Researcher: The target is the BTB domain of human nucleus accumbens-associated protein 1: CDVSVVVKGHAFKAHRAVLAASSSYFRDLFNNSRSAVVELPAAVQPQSFQQILSFCYTGRLSMNV

The starting design is an 89-residue minibinder: SEKEAIRLYKARVKNMNLELALKLVDEYIEKLSNGAKTITFGRPKSSDERSIKVGLIMILGDENASREEKIRRLRLFKDAAKEELAARN

The predicted pose of the binder on its target:
């Protein structure tokens, strides 16, 4: 992994290329910062980000709502 | 906070295919409003769709938010997309 994404104090190791391929938001975020640590806004929840990682790496997600 | 959520949604929508985003968000609002217990995000048909789905997962994946709160946040996301679309004109 080449980046740590921090969400409300929880760190998630990931690959920049995987996140950037899955979302223009992450692509732009990583283009504007070369830091190995990137913090997301407080409105983002850690469990939501874990599900985003699952979707980015597998291409599918099913969740209860 | 709501202000923080609005700032996040405005940032996310700036680079989206806004017409597609508006269509997709309406579909998910309808599903939740109709009582869906499970939401499935299948393989996106395009990189635009994938990016939009990531944004929607950030909203729908909050286990601490009620169904009504999730709908409210999707509407805030929709408003941010509408505002950005208007600004591009």

Where do they meet?

Modeller: Every structure and outcome here is a computed prediction, with no binding measurements behind it. The binder's strand pairs with the target backbone at Leu61 and Met63. Its third helix lies against target Phe26, Ile52 and Phe55, while its first helix reaches target Tyr25.

Researcher: What comes of tryptophan in place of the binder's Ile39, with leucine in place of Lys70?

Modeller: The variant ranks about the same, so the starting sequence remains the working design. In the strand, tryptophan keeps isoleucine's backbone hydrogen bond to target Met63 and its packing against target Val65, finding no new partner. Binder position 70, in the fourth helix, only grazes the target.

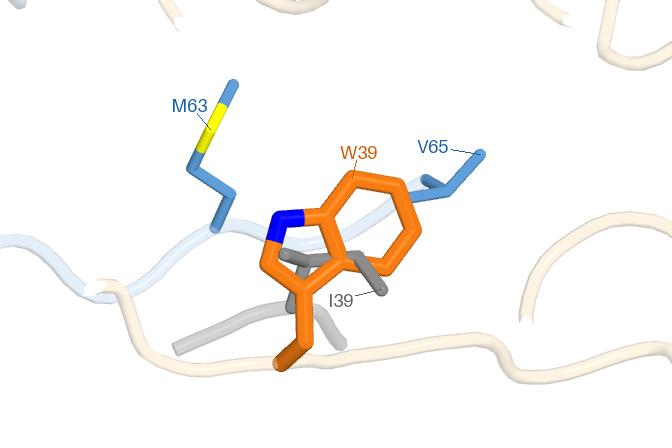
Tryptophan (orange) in place of Ile39 (gray), with target Met63 and Val65 (blue). Here and below, any dashes link polar atoms that lie close in one sampled model; the text counts only contacts that most of the models share.

Researcher: And valine in place of Ile57, with serine in place of Gly61, both in the third helix?

Modeller: The ranking holds level, and neither is kept. The smaller valine gives up target Gln51 and Phe55, while serine adds a hydrogen bond to target Ser48 and packs against Ser48, Gln51 and Met63. Gain and loss may cancel.

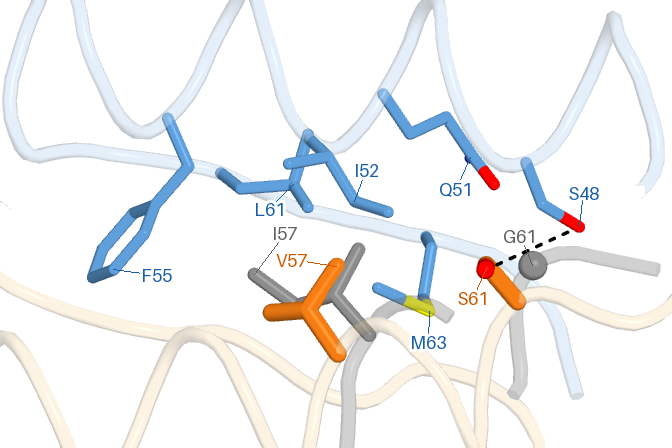
Valine in place of Ile57 and serine in place of Gly61, with target Ser48, Gln51, Ile52, Phe55, Leu61 and Met63.

Researcher: What about phenylalanine in place of Met58 and proline in place of Glu63?

Modeller: This pair is predicted to improve binding greatly, and both enter the working design. From the third helix, methionine meets target Phe26 and Ile52; phenylalanine also reaches target Tyr25 and Val44, suggesting that its ring fills this hydrophobic pocket more fully. Proline, like glutamate, rests on target Gln47 and might stiffen its loop. Their contributions are not separated.

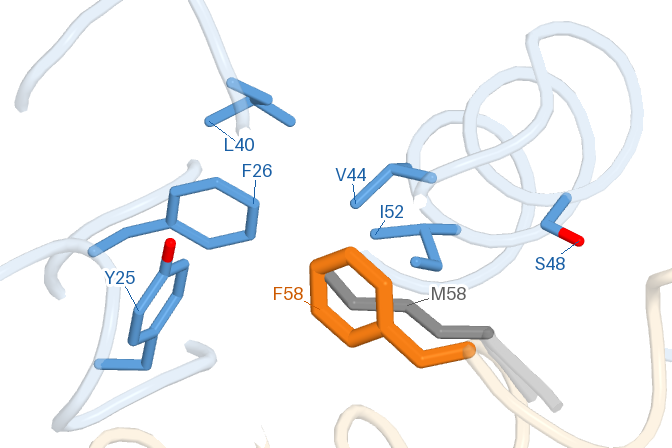
Phenylalanine in place of Met58, with target Tyr25, Phe26, Val44 and Ile52.

Researcher: How does lysine in place of Glu19 fare, with tyrosine in place of Lys53?

Modeller: It ranks better, and both are carried forward. Binder position 19, in the second helix, has no lasting target contact either way. In the third helix, tyrosine lies against target Phe55 as lysine does. Aromatic packing or the altered charge could help, but the contacts don't settle it.

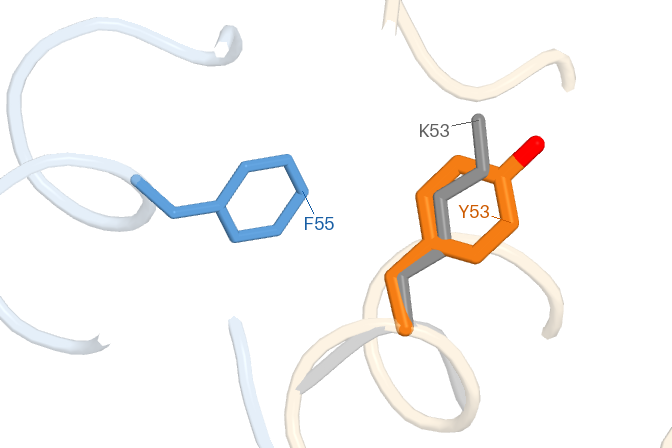
Tyrosine in place of Lys53, beside target Phe55.

Researcher: Glutamate in place of Lys37, and aspartate in place of Pro63, both in loops?

Modeller: They are predicted to be tolerated, without advantage, and are not adopted. Binder position 37 still bonds to target Val65 through the backbone. Aspartate adds a hydrogen bond to target Gln47, while binder Phe58 loses its backbone bond to target Ser48.

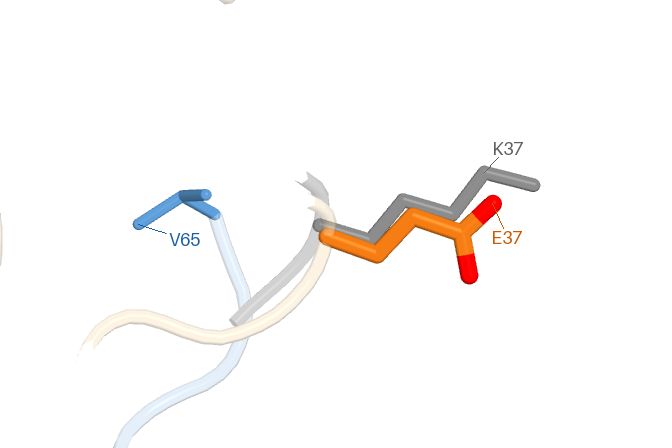
Glutamate in place of Lys37, beside target Val65.

Researcher: Suppose glutamate in place of Lys37 comes with aspartate in place of Ser51.

Modeller: That variant is superior by the score and becomes the working design. Aspartate, in the third helix, preserves serine's hydrogen bonds to target Ser24 and adds packing against target Ser23 and Ser24. A carboxylate accepts hydrogen bonds well, which may suit this polar patch. Binder Glu37 gains no contact, so aspartate is the likelier contributor, though it is not isolated.

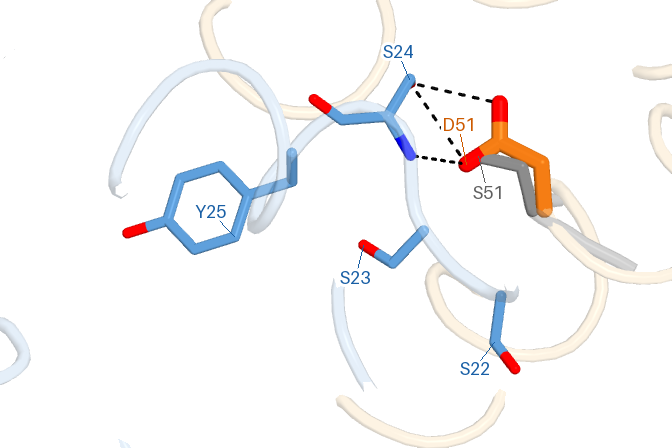
Aspartate in place of Ser51, with target Ser22, Ser23, Ser24 and Tyr25.

Researcher: What of leucine in place of Arg43, with lysine in place of Tyr53?

Modeller: The rank hardly moves, so the working design stands. Leucine removes a positive loop charge near target Arg60 and packs against target Gly59 and Arg60. Lysine still meets target Phe55. Relief of repulsion might offset losing the ring, or neither may matter much.

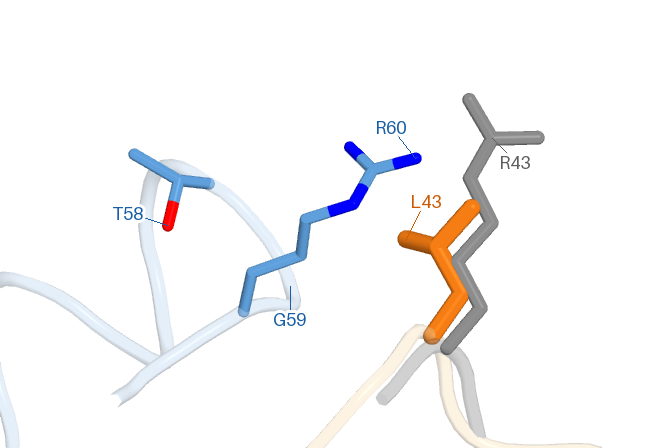
Leucine in place of Arg43, with target Thr58, Gly59 and Arg60.

Researcher: And valine in place of Glu4 alone?

Modeller: It is equivalent by the score and is left out. Neither side chain holds a target contact from this part of the first helix.

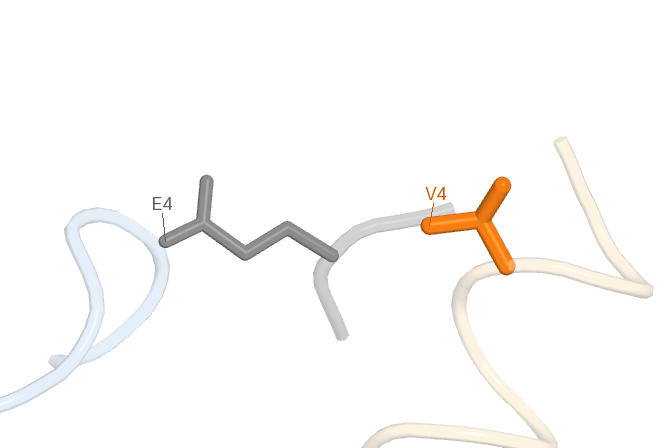
Valine in place of Glu4, with the old binder overlaid on the new pose and no target residue near enough to draw.

Researcher: Asparagine in place of Lys14, with threonine in place of Gly61?

Modeller: These rank about the same, and neither is retained. The first helix loses lysine's salt bridge to target Asp28. Threonine hydrogen-bonds to target Ser48 and adds packing there and on target Gln51 and Met63, possibly compensating.

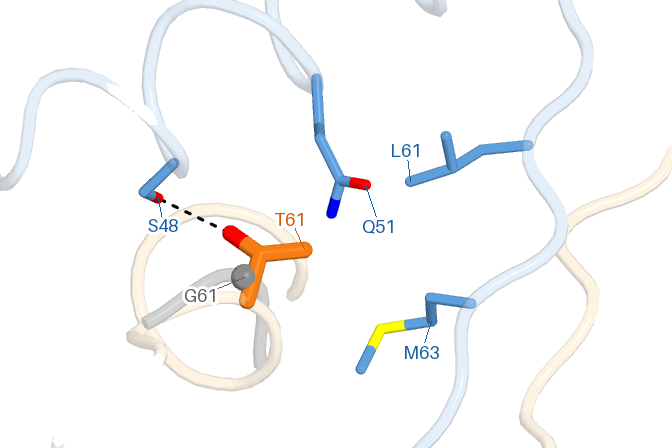
Threonine in place of Gly61, with target Ser48, Gln51, Leu61 and Met63.

Researcher: How about valine in place of Ile39 and leucine in place of the binder's Asn64?

Modeller: Predicted binding is essentially unchanged, as is the working design. Valine maintains the strand's backbone bond and its packing on target Val65, and also leans on target Met63. Binder loop position 64 only brushes target Gln45 with either residue.

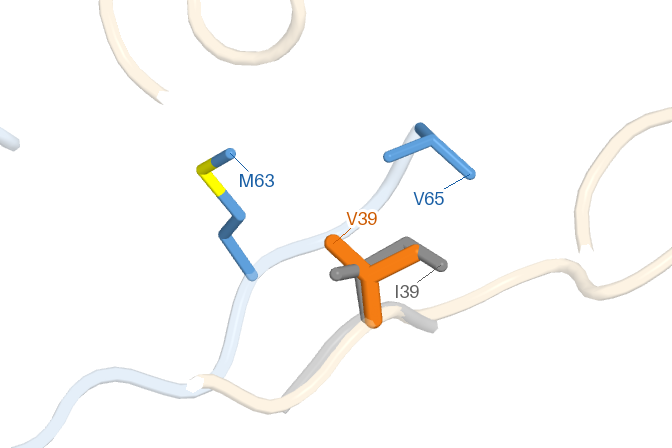
Valine in place of Ile39, with target Met63 and Val65.

Researcher: What does glutamine in place of Arg12 do?

Modeller: It is predicted to be advantageous and joins the working design. Both residues pack against target Tyr25. Nearby in the first helix, binder Leu8 moves from target Pro41 to Tyr25 and Val44. A shorter, uncharged side chain may let this helix settle more favorably.

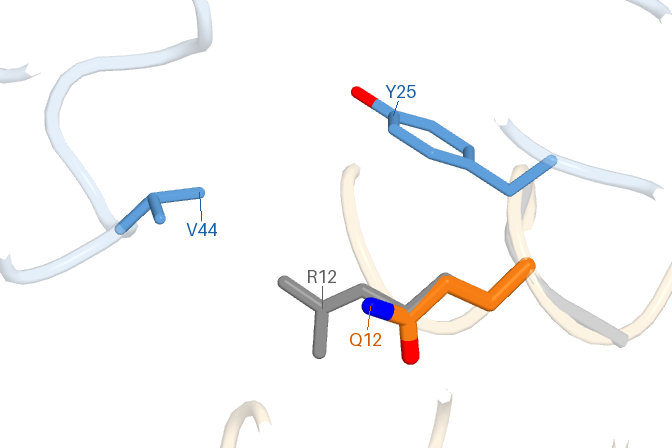
Glutamine in place of Arg12, with target Tyr25 and Val44.

Researcher: And valine in place of Leu32, with tyrosine in place of Leu60?

Modeller: The pair is predicted to impair binding, so both leucines stay. In the second helix, valine scarcely reaches target Val65, which leucine packs against. In the third, tyrosine presses on target Met63, which leucine only skims, while binder Thr40 and Phe41 lose packing on target Ser62 and Leu61, respectively. Either the shorter valine or crowding by tyrosine could be responsible.

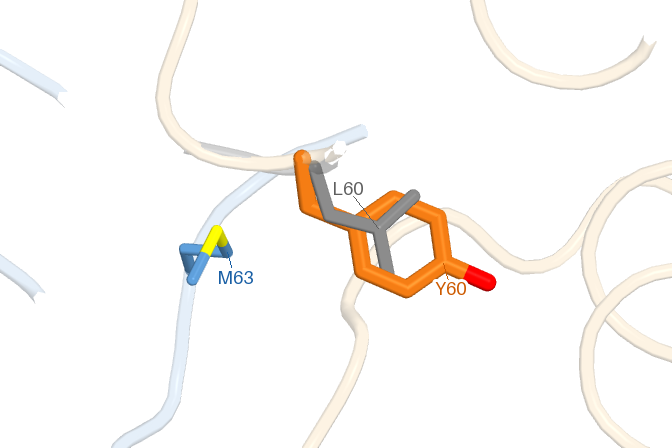
Tyrosine in place of Leu60, beside target Met63.

Researcher: Leucine in place of Gln12, with glutamine in place of Tyr28?

Modeller: The variant ranks level and is set aside. Leucine also lies against target Tyr25, and binder position 28, in the second helix, makes no stable target contact. This fits the idea that losing arginine matters more than gaining glutamine at binder position 12.

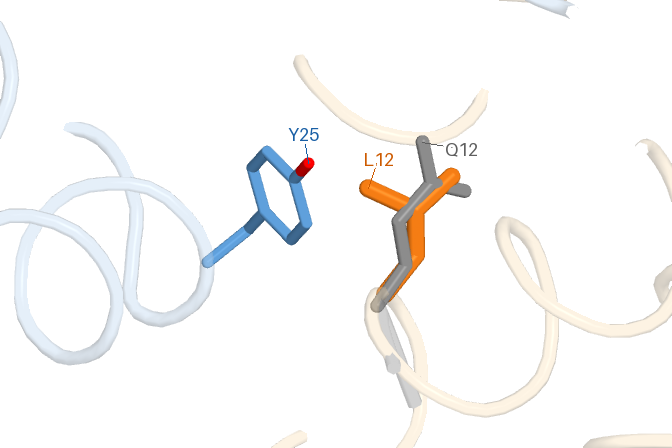
Leucine in place of Gln12, beside target Tyr25.

Researcher: What about methionine in place of Ala5 and lysine in place of Ala87?

Modeller: They are predicted to be tolerated, but bring no gain and are not kept. Despite its length, methionine in the first helix only grazes target Ala43, as alanine does. Binder position 87, in the fourth helix, stays outside the interface.

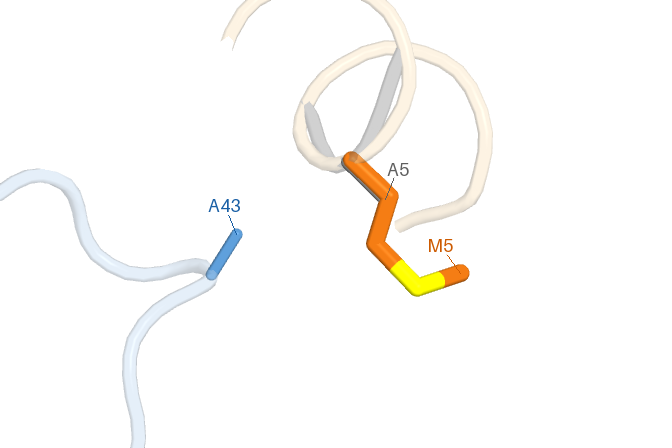
Methionine in place of Ala5, beside target Ala43.

Researcher: Lysine in place of Tyr53, together with serine in place of Gly61?

Modeller: This is neither superior nor inferior by the score, so nothing changes. Lysine retains the contact with target Phe55, and serine again adds packing on target Ser48, Gln51 and Met63. Extra contacts need not raise the rank.

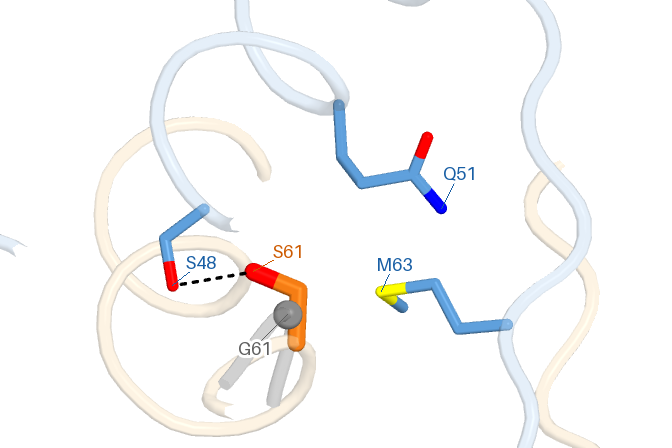
Serine in place of Gly61, with target Ser48, Gln51 and Met63.

Researcher: And glutamine in place of Tyr28, with glutamate in place of Pro63?

Modeller: It ranks much the same and is not taken up. Binder position 28 still has no target partner. Glutamate trades proline's packing on target Gln47 for a backbone hydrogen bond, suggesting that proline is dispensable here.

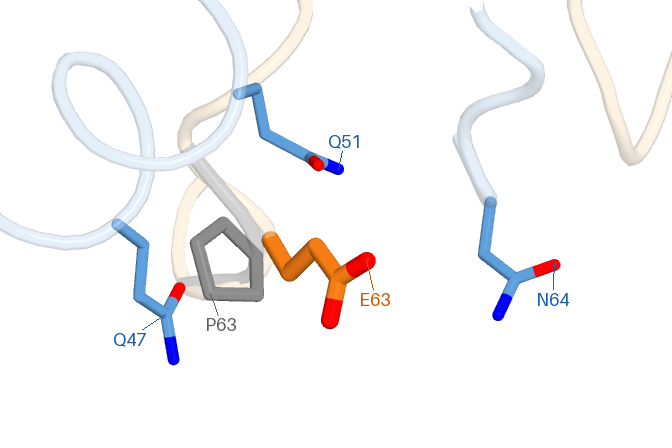
Glutamate in place of Pro63, with target Gln47, Gln51 and Asn64.

Researcher: Which design is best overall?

Modeller: The working design, carrying Gln12, Lys19, Glu37, Asp51, Tyr53, Phe58 and Pro63: SEKEAIRLYKAQVKNMNLKLALKLVDEYIEKLSNGAETITFGRPKSSDERDIYVGLIFILGDPNASREEKIRRLRLFKDAAKEELAARN

It ranks far better than the start, and its interface is predicted with confidence.

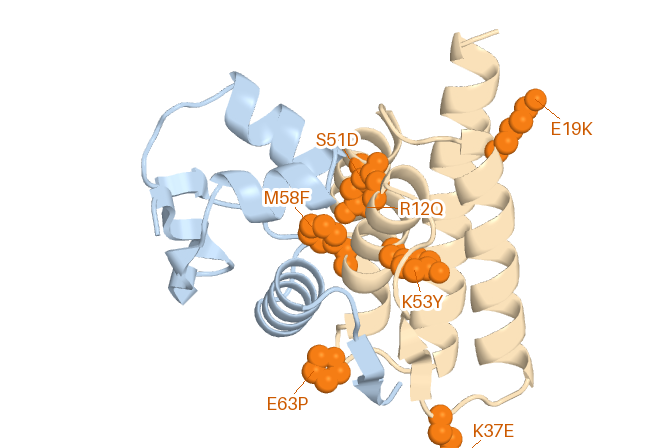
The whole final complex, with the target pale blue, the binder pale orange and side chains that differ from the start as orange spheres.

Researcher: What does this target want from a binder?

Modeller: The predictions favor a hydrophobic helix face, with binder Val54 and Ile57 over target Ile52 and Phe55, and an aromatic ring at binder position 58 among target Tyr25, Phe26, Val44 and Ile52. That ring probably explains the largest gain, since variants replacing its companion, Pro63, rank level.

At the edges, they favor an uncharged residue such as glutamine over arginine at binder position 12, and probably aspartate at 51, facing target Ser24. The case for binder Tyr53 is weaker, as paired variants restoring lysine rank similarly. The binder's strand supplies backbone pairing with target Leu61 and Met63, and accepts hydrophobic side chains of various sizes at binder position 39.

Variants with a small hydroxyl side chain at binder position 61 show no net benefit. What the predictions argue against is shortening binder Leu32 while enlarging Leu60, beside target Val65 and Met63.